# Tuning a nanobody against a fatty acyl-CoA reductase

Target, a fatty acyl-CoA reductase (possibly a single domain of it): MDLGRVQHFLQGTTILIIGATGFLAKVFLEKVLRVQPDIKKLYLLLRASNSDIASQRLQNEVIQTDLFRVLRDKWGKDFDSFISQKVVVVAGDISLENFGLENVNLQNEMLEEIDIIVNFAACTKFHER

Starting nanobody: QVQLQESGGGLVQAGGSLRLSCAASERISSLAFVGWFRQGPGKEREFAAAISISGGSTYYADSVKGRFTISRDNDKNTVYLQMNSLKPDDTAVYYCAATSANSNIITVRLPVADYWGQGTQVTVSS

Structure prediction before any mutation:
């Protein structure tokens, strides 16, 4: 993978990540945040009953894992601020109209900002057959 | 291999309307996104509108929001772009673009897609 080309391509972009608690999604998220901190925003779409549960899943399954240790060390006391600036967890489902969200402002922001969708859940579907 | 065929382009006076059609050679349920990009004289190909096939969510460029409406008809394997209140700046070749449902990376607003149509000319006179 040519990180220099990926870095330039992703500057200022907004990405929607689906299947964000899967291994490949965690690696992708960590690498983008480490090598392209000028990303505009990363939306992480998680199946959860509400946003509090989705935020808990982000913390427990993604951000607090050993995979993110290098990033946490790099940002130190600013790590939580950096994550909150760049990462938005969304409890929803891409297959539903408007992601299945009731929050109209969040819906509109996502529809207006998303440049790229990266779907890691599809890798699981190939194995289910 | 999905083939996309645009139709409905033409010459129209400012303030007028046109409806573009993009017919797919296969069921559109095999696609994740279908969208429209446009290329004006001497310009780069730019995003206009897109629709998610499974969820029906719609995405618009700021320059067309409120004037253009994208929709789909699953039975006819066709995506439509209703263009109202047309302006001379809307003059362009309009390309239908689609991304496979099997793709892990979908470029919604960037002019990169798995399949492209040949384009249809829209000319808006003042």
């Amino acid at each position: 993978m040519d990180l220099g080309r990926v870095q330039h391509f992703l500057q200022g972009t907004t990405i929607l990540i689906i299947g964000a608690t899967g291994f490949l999604a965690k690696v992708f998220l960590e690498k983008v945040l480490r090598v392209q901190p000028d990303i505009k925003k990363l939306y992480l779409l998680l199946r959860a009953s509400n946003s509090d549960i989705a935020s808990q899943r982000l913390q427990n399954e993604v951000i607090q894992t050993d995979l993110f240790r290098v990033l946490r060390d790099k940002w130190g006391k600013d790590f939580d601020s950096f994550i909150s600036q760049k990462v938005v967890v969304v409890a929803g489902d891409i297959s539903l109209e408007n992601f299945g969200l009731e929050n109209v402002n969040l819906q509109n922001e996502m529809l207006e900002e998303i440049d790229i969708i990266v779907n890691f859940a599809a890798c699981t579907k190939f194995h289910e057959r | 291999q999905v083939q996309l065929q645009e139709s409905g382009g033409g010459l129209v006076q400012a303030g007028g309307s046109l409806r573009l059609s993009c017919a797919a050679s296969e069921r559109i349920s095999s696609l994740a996104f279908v969208g429209w990009f446009r290329q004006g004289p001497g310009k780069e190909r730019e995003f206009a509108a897109a629709i998610s096939i499974s969820g029906g969510s719609t995405y618009y460029a700021d320059s067309v929001k409120g004037r253009f409406t994208i929709s789909r008809d699953n039975d006819k394997n066709t995506v439509y772009l209703q263009m109202n209140s047309l302006k001379p700046d809307d003059t362009a070749v309009y390309y239908c673009a689609a991304t496979s449902a099997n793709s892990n990376i979908i470029t919604v607003r960037l002019p990169v897609a798995d399949y492209w149509g040949q384009g249809t000319q829209v000319t808006v006179s003042s």

The site centers on the target strand Ile116 to Asn119 and the preceding Asp115, with which the binder's CDR3 loop pairs backbone to backbone. CDR2 meets target Asn98 and Leu111, and CDR3 also reaches a target helix bearing Phe9.

Every structure and binding effect described here is computed, not measured. Each variant is made from, and compared with, the best design so far, called the reference.

## p.Ser57Phe

Binder Ser57, in CDR2, hydrogen-bonds to the backbone of target Asn98. With p.Ser57Phe, is binding tightened or loosened?

Prediction: Tightened, by the look of it, and this variant becomes the reference. Phe57 rests against target Asn98. The pose shifts, bringing binder Ile105 against target Asp2 and Leu3, and binder Val112 against target Arg5. The added packing probably outweighs the hydrogen bonds lost here and between binder Arg109 and target Leu111.

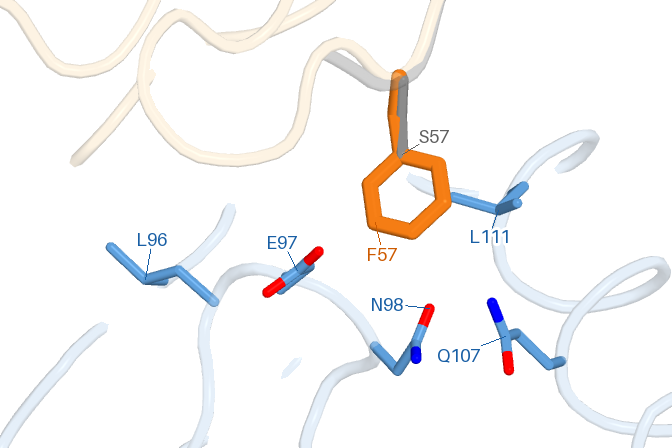
p.Ser57Phe, old binder laid onto the new pose, with the old side chain gray, the new one orange, and target residues including Asn98 and Leu111 blue. Only one of the repeated predictions is pictured each time, with dashes for its possible hydrogen bonds; the text follows the consensus of the predictions, so the two can differ.

## p.Leu110Asn

Binder Leu110, in CDR3, nestles against target Phe9, Asp115 and Ile116. Is binding diminished in the p.Leu110Asn variant?

Prediction: Yes, greatly diminished, so leucine stays. No reliable pose emerges. Asparagine is near leucine in size, but its polar amide probably suits this largely oily patch poorly.

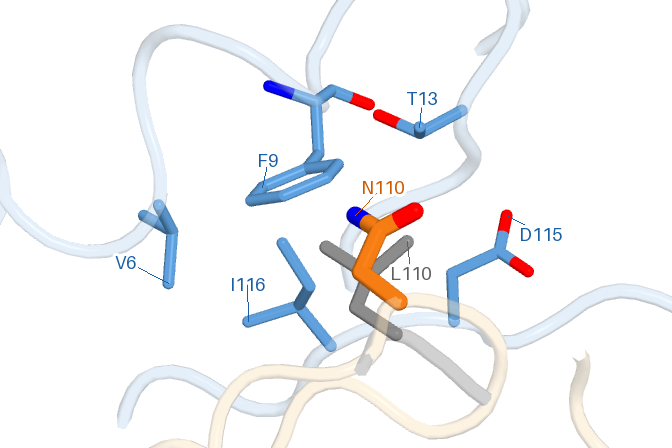
p.Leu110Asn laid onto the earlier pose, beside target Phe9, Asp115 and Ile116.

## p.Val108Phe and p.Leu110Glu

In CDR3, binder Val108 pairs with the backbone of target Asp115 and touches target Ile117, while binder Leu110 covers the target's Phe9 patch. Would you say that p.Val108Phe with p.Leu110Glu binds more tightly or more loosely than the reference?

Prediction: More loosely, and neither mutation is kept. In a shifted pose, Phe108 only grazes target Ile114 and Asp115, Glu110 finds no lasting partner, and backbone pairing with Asp115 disappears. Bulk at 108, charge at 110, or both could be responsible.

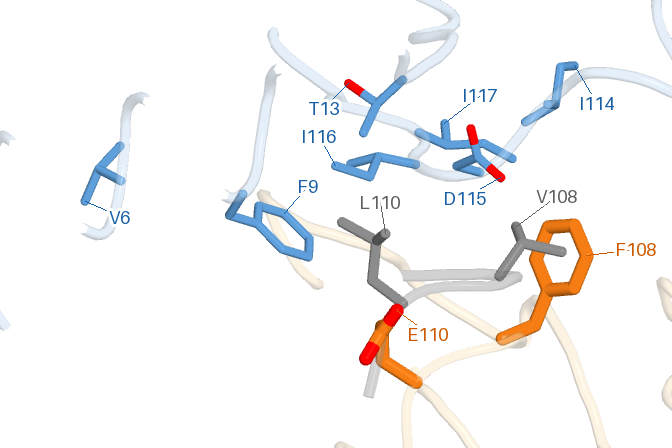
p.Val108Phe and p.Leu110Glu near target Phe9, Ile114, Asp115 and Ile117.

## p.Asn104Leu

Binder Asn104, in CDR3, hydrogen-bonds to the backbone of target Asn119 through both its backbone and its side chain. Does p.Asn104Leu tighten binding or loosen it?

Prediction: Binding appears to loosen, so asparagine stays. Leu104 keeps the backbone pairing and touches target Val118 and Phe120, but the pose shifts and binder Ile105 and Arg109 lose contacts. The new packing seemingly cannot replace the amide's hydrogen bond.

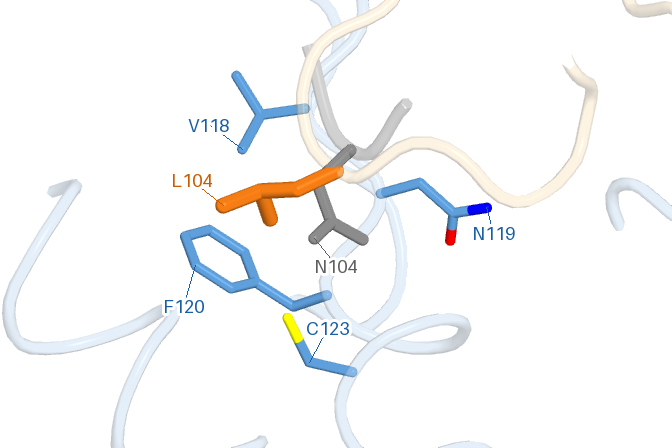
p.Asn104Leu beside target Val118, Asn119 and Phe120.

## p.Asn104Asp

Aspartate has nearly the shape of binder Asn104, whose amide bonds to the backbone of target Asn119. Is binding diminished in the p.Asn104Asp variant?

Prediction: Yes, severely, and the mutation is dropped. The binder cannot be placed with confidence. Charged aspartate has no side-chain hydrogen to donate, so it probably forfeits that bond and is also costly to bury.

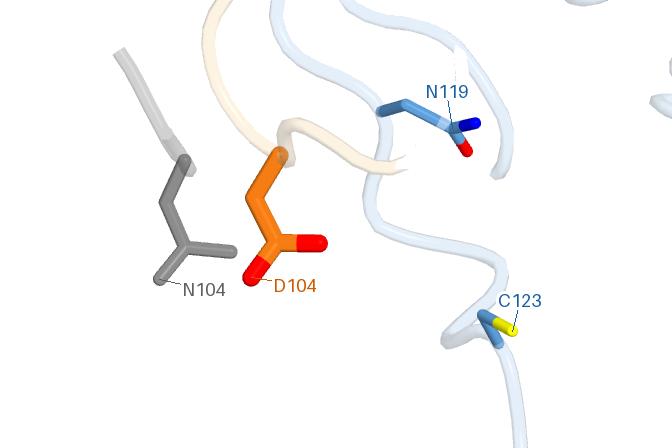
p.Asn104Asp with target Asn119 and Cys123.

## p.Phe57Tyr

Binder Phe57 lies against target Asn98, and p.Phe57Tyr adds a hydroxyl to its ring. Could you tell me whether this variant binds more tightly or more loosely than the reference?

Prediction: More loosely, unfortunately, so phenylalanine stays. Tyr57 hydrogen-bonds to target Asn98 and touches target Leu111. However, binder Ile105 leaves target Asp2 and Leu3, and binder Pro111 leaves target Phe9. These distant losses may outweigh the local gain.

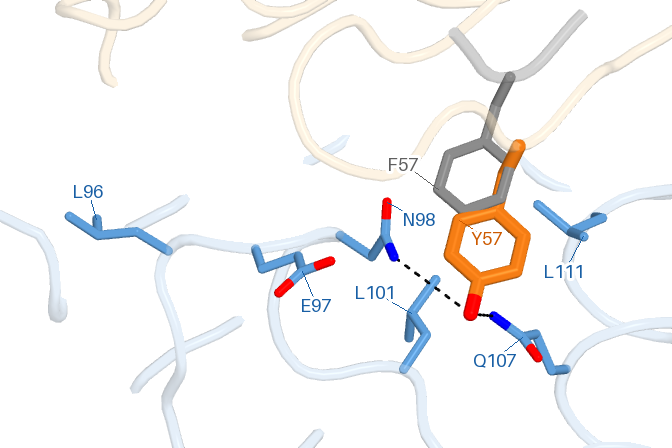
p.Phe57Tyr near target Asn98 and Leu111.

## p.Thr107Ile

Binder Thr107, in CDR3, just brushes target Val6 and Asp115. With p.Thr107Ile, is binding tightened or loosened?

Prediction: Greatly loosened, it seems, and the reference stands. No dependable pose is found. Threonine's faint contacts do not explain so large an effect, though room for a bigger side chain may be limited.

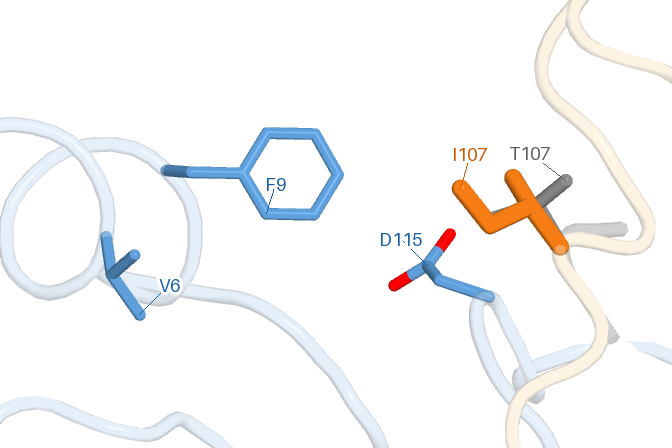
p.Thr107Ile with target Val6, Phe9 and Asp115.

## p.Arg109Gly

Binder Arg109, in CDR3, hydrogen-bonds to the backbones of target Glu112 and Ile114, while its own backbone pairs with target Asp115. Is binding diminished in the p.Arg109Gly variant?

Prediction: Yes, sharply, so arginine stays. The binder's placement becomes uncertain. Glycine removes the side-chain bonds and makes the backbone more flexible, either of which could unsettle the pairing.

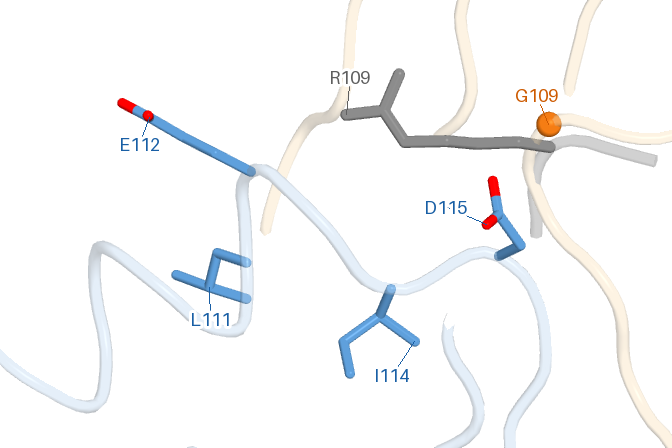
p.Arg109Gly laid onto the earlier pose, beside target Glu112, Ile114 and Asp115.

## p.Tyr59Phe and p.Val108Ile

Binder Tyr59, in CDR2, leans on target Leu111, and binder Val108 on target Asp115 and Ile117. Would you expect p.Tyr59Phe with p.Val108Ile to bind more tightly or more loosely than the reference?

Prediction: More tightly, and both mutations are carried forward. Phe59 still meets target Leu111, while Ile108 still pairs with target Asp115 and touches Ile117. Binder Ile105 and Thr107 now reach target Ile116, and binder Arg109 regains its bond to the target's Leu111 backbone. A snugger hydrophobic fit is plausible, but neither mutation can be credited alone.

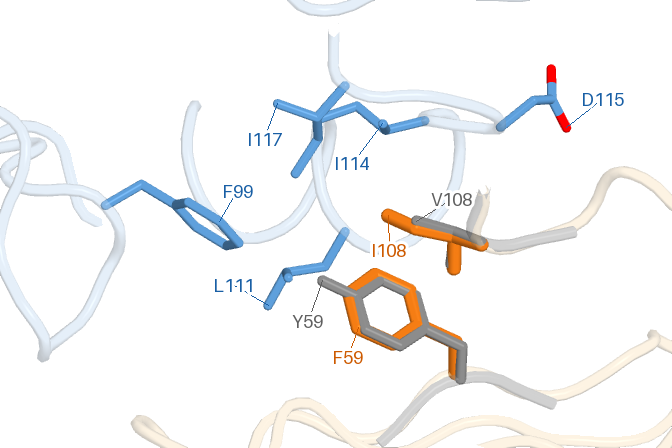
p.Tyr59Phe and p.Val108Ile near target Leu111, Asp115 and Ile117.

## p.Ile105Val

Binder Ile105, in CDR3, sits among target Met1, Asp2, Leu3, Val6 and Ile116. With p.Ile105Val, is binding tightened or loosened?

Prediction: Seemingly neither, so the reference keeps isoleucine. Val105 retains these target partners except Asp2, suggesting that the smaller branched side chain preserves the packing that matters.

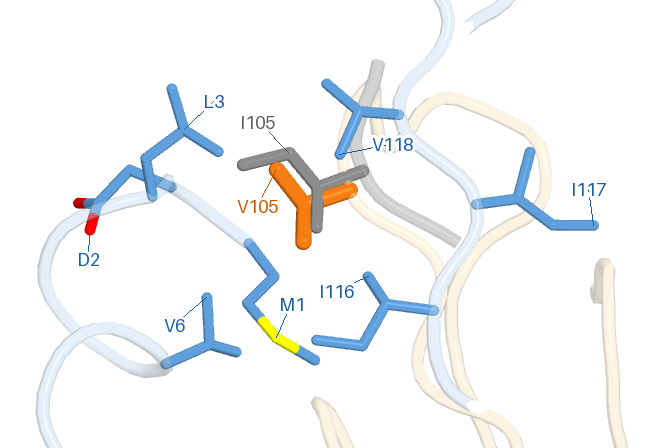
p.Ile105Val among target Met1, Asp2, Leu3, Val6 and Ile116.

## p.Asn104Ile

Binder Asn104 still holds target Asn119 by both backbone and side chain. Is binding diminished in the p.Asn104Ile variant?

Prediction: Yes, diminished, and the mutation is set aside. Ile104 keeps the backbone pairing and meets target Phe120, but binder Ile105 loses target Met1, Asp2 and Leu3. As with leucine, the missing side-chain hydrogen bond is a likely cause.

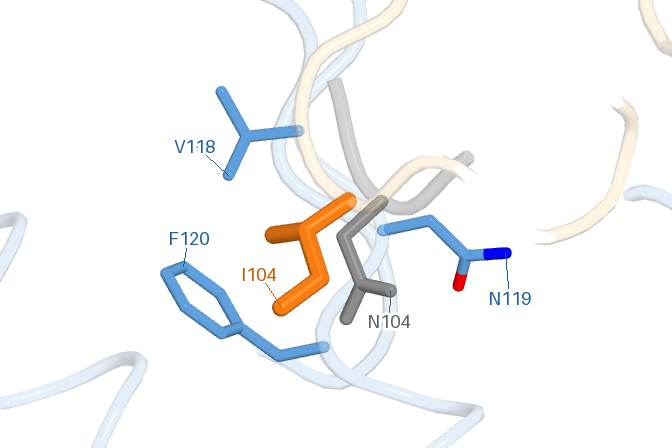
p.Asn104Ile beside target Val118, Asn119 and Phe120.

## p.Gly55Phe and p.Asn104Ile

Binder Gly55, in CDR2, has no consistent target partner, whereas binder Asn104 bonds to target Asn119. Would you kindly say whether p.Gly55Phe with p.Asn104Ile binds more tightly or more loosely than the reference?

Prediction: More loosely, so neither is kept. Phe55 reaches target Ile18, Phe99 and Ile117, and Ile104 touches target Phe120 and Cys123. Yet the pose shifts, and binder Ile105 again loses the target's first residues. Whatever the new ring contributes, it apparently fails to offset p.Asn104Ile.

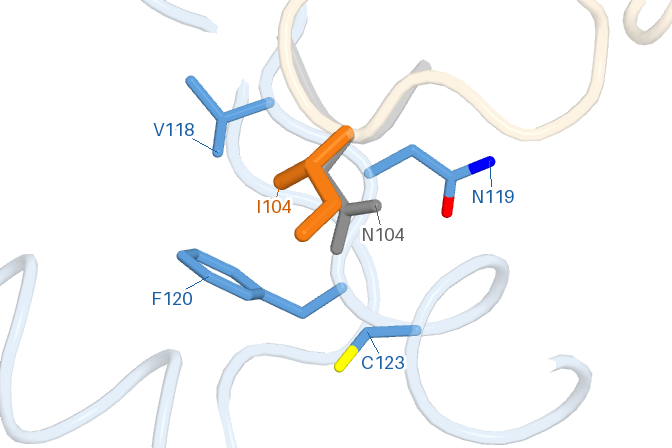
The p.Asn104Ile mutation of this pair, with target Asn119, Phe120 and Cys123.

## p.Thr107Pro

In the current reference, binder Thr107 touches target Met1 and Ile116. With p.Thr107Pro, is binding tightened or loosened?

Prediction: Tightened, by the look of it, giving a new reference. Pro107 touches only target Met1, while binder Asp114 trades its contact with that methionine for a salt bridge to target Arg5. Proline's compact ring restricts the backbone and may hold CDR3 in a suitable shape.

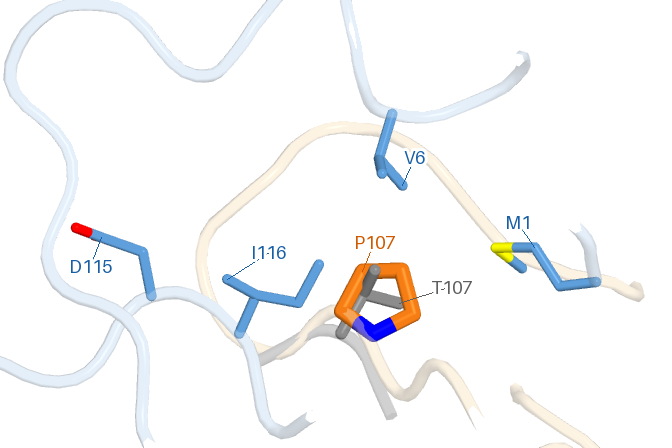
p.Thr107Pro near target Met1, Val6 and Ile116.

## p.Pro107Lys

Binder Pro107 rests on target Met1. Is binding diminished in the p.Pro107Lys variant?

Prediction: Yes, drastically, so proline stays. Lys107 merely skims target Asp115 and Ile116, the pose moves, and binder Ile105 loses target Asp2, Leu3 and Val6. A long, charged side chain probably fits poorly here, and proline's rigidity is gone too.

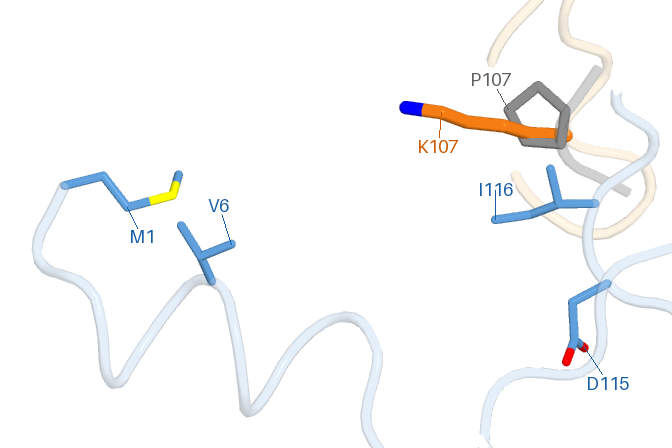
p.Pro107Lys near target Met1, Asp115 and Ile116.

## p.Leu110Met

Binder Leu110 still lies against target Phe9, Asp115 and Ile116. Would you say the p.Leu110Met variant binds more tightly or more loosely than the reference?

Prediction: Neither; it is expected to bind about as well, and leucine stays. Met110 contacts target Val6, Phe9 and Ile116, while binder Asp62 comes near the similarly charged target Glu112. The patch seems to accept another hydrophobic side chain of comparable size.

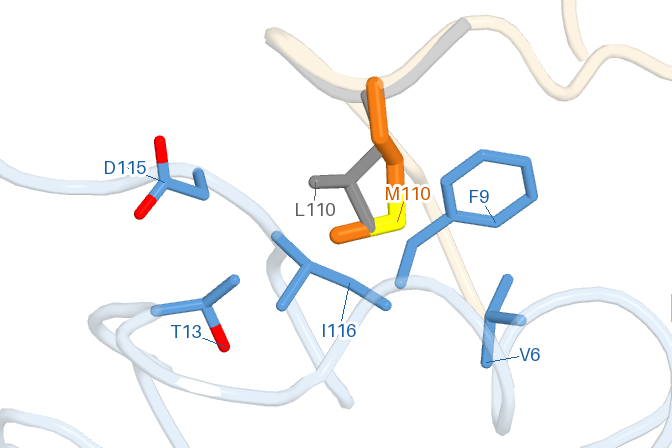
p.Leu110Met beside target Val6, Phe9 and Ile116.

## The resulting design

The best design carries p.Ser57Phe, p.Tyr59Phe, p.Thr107Pro and p.Val108Ile. It is predicted to bind far better than the starting nanobody, with a confidently modelled interface.

Final sequence: QVQLQESGGGLVQAGGSLRLSCAASERISSLAFVGWFRQGPGKEREFAAAISISGGFTFYADSVKGRFTISRDNDKNTVYLQMNSLKPDDTAVYYCAATSANSNIIPIRLPVADYWGQGTQVTVSS

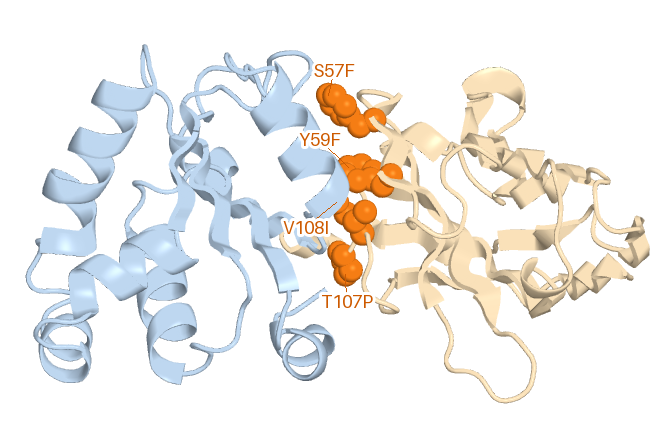
The whole final complex, target pale blue and binder pale orange, with side chains that differ from the start as orange spheres.

## What this target wants

The predictions favor a CDR3 whose backbone, at positions 104, 106, 108 and 109, pairs with the target from Asp115 to Asn119. Binder Asn104 and Arg109 secure the ends with side-chain hydrogen bonds to the target backbone.

Around that pairing they favor hydrophobic binder residues: isoleucine or valine at 105, proline at 107, and leucine or methionine at 110 against target Phe9. Phenylalanine is preferred at 57, while binder Phe59 and Ile108 are supported only as a pair.

They disfavor replacing binder Asn104 with aspartate, leucine or isoleucine, as well as tyrosine at 57, isoleucine or lysine at 107, glycine at 109, asparagine at 110, and Phe108 combined with Glu110. Extra local contacts do not appear to pay when binder Ile105 loses its hold on the start of the target chain.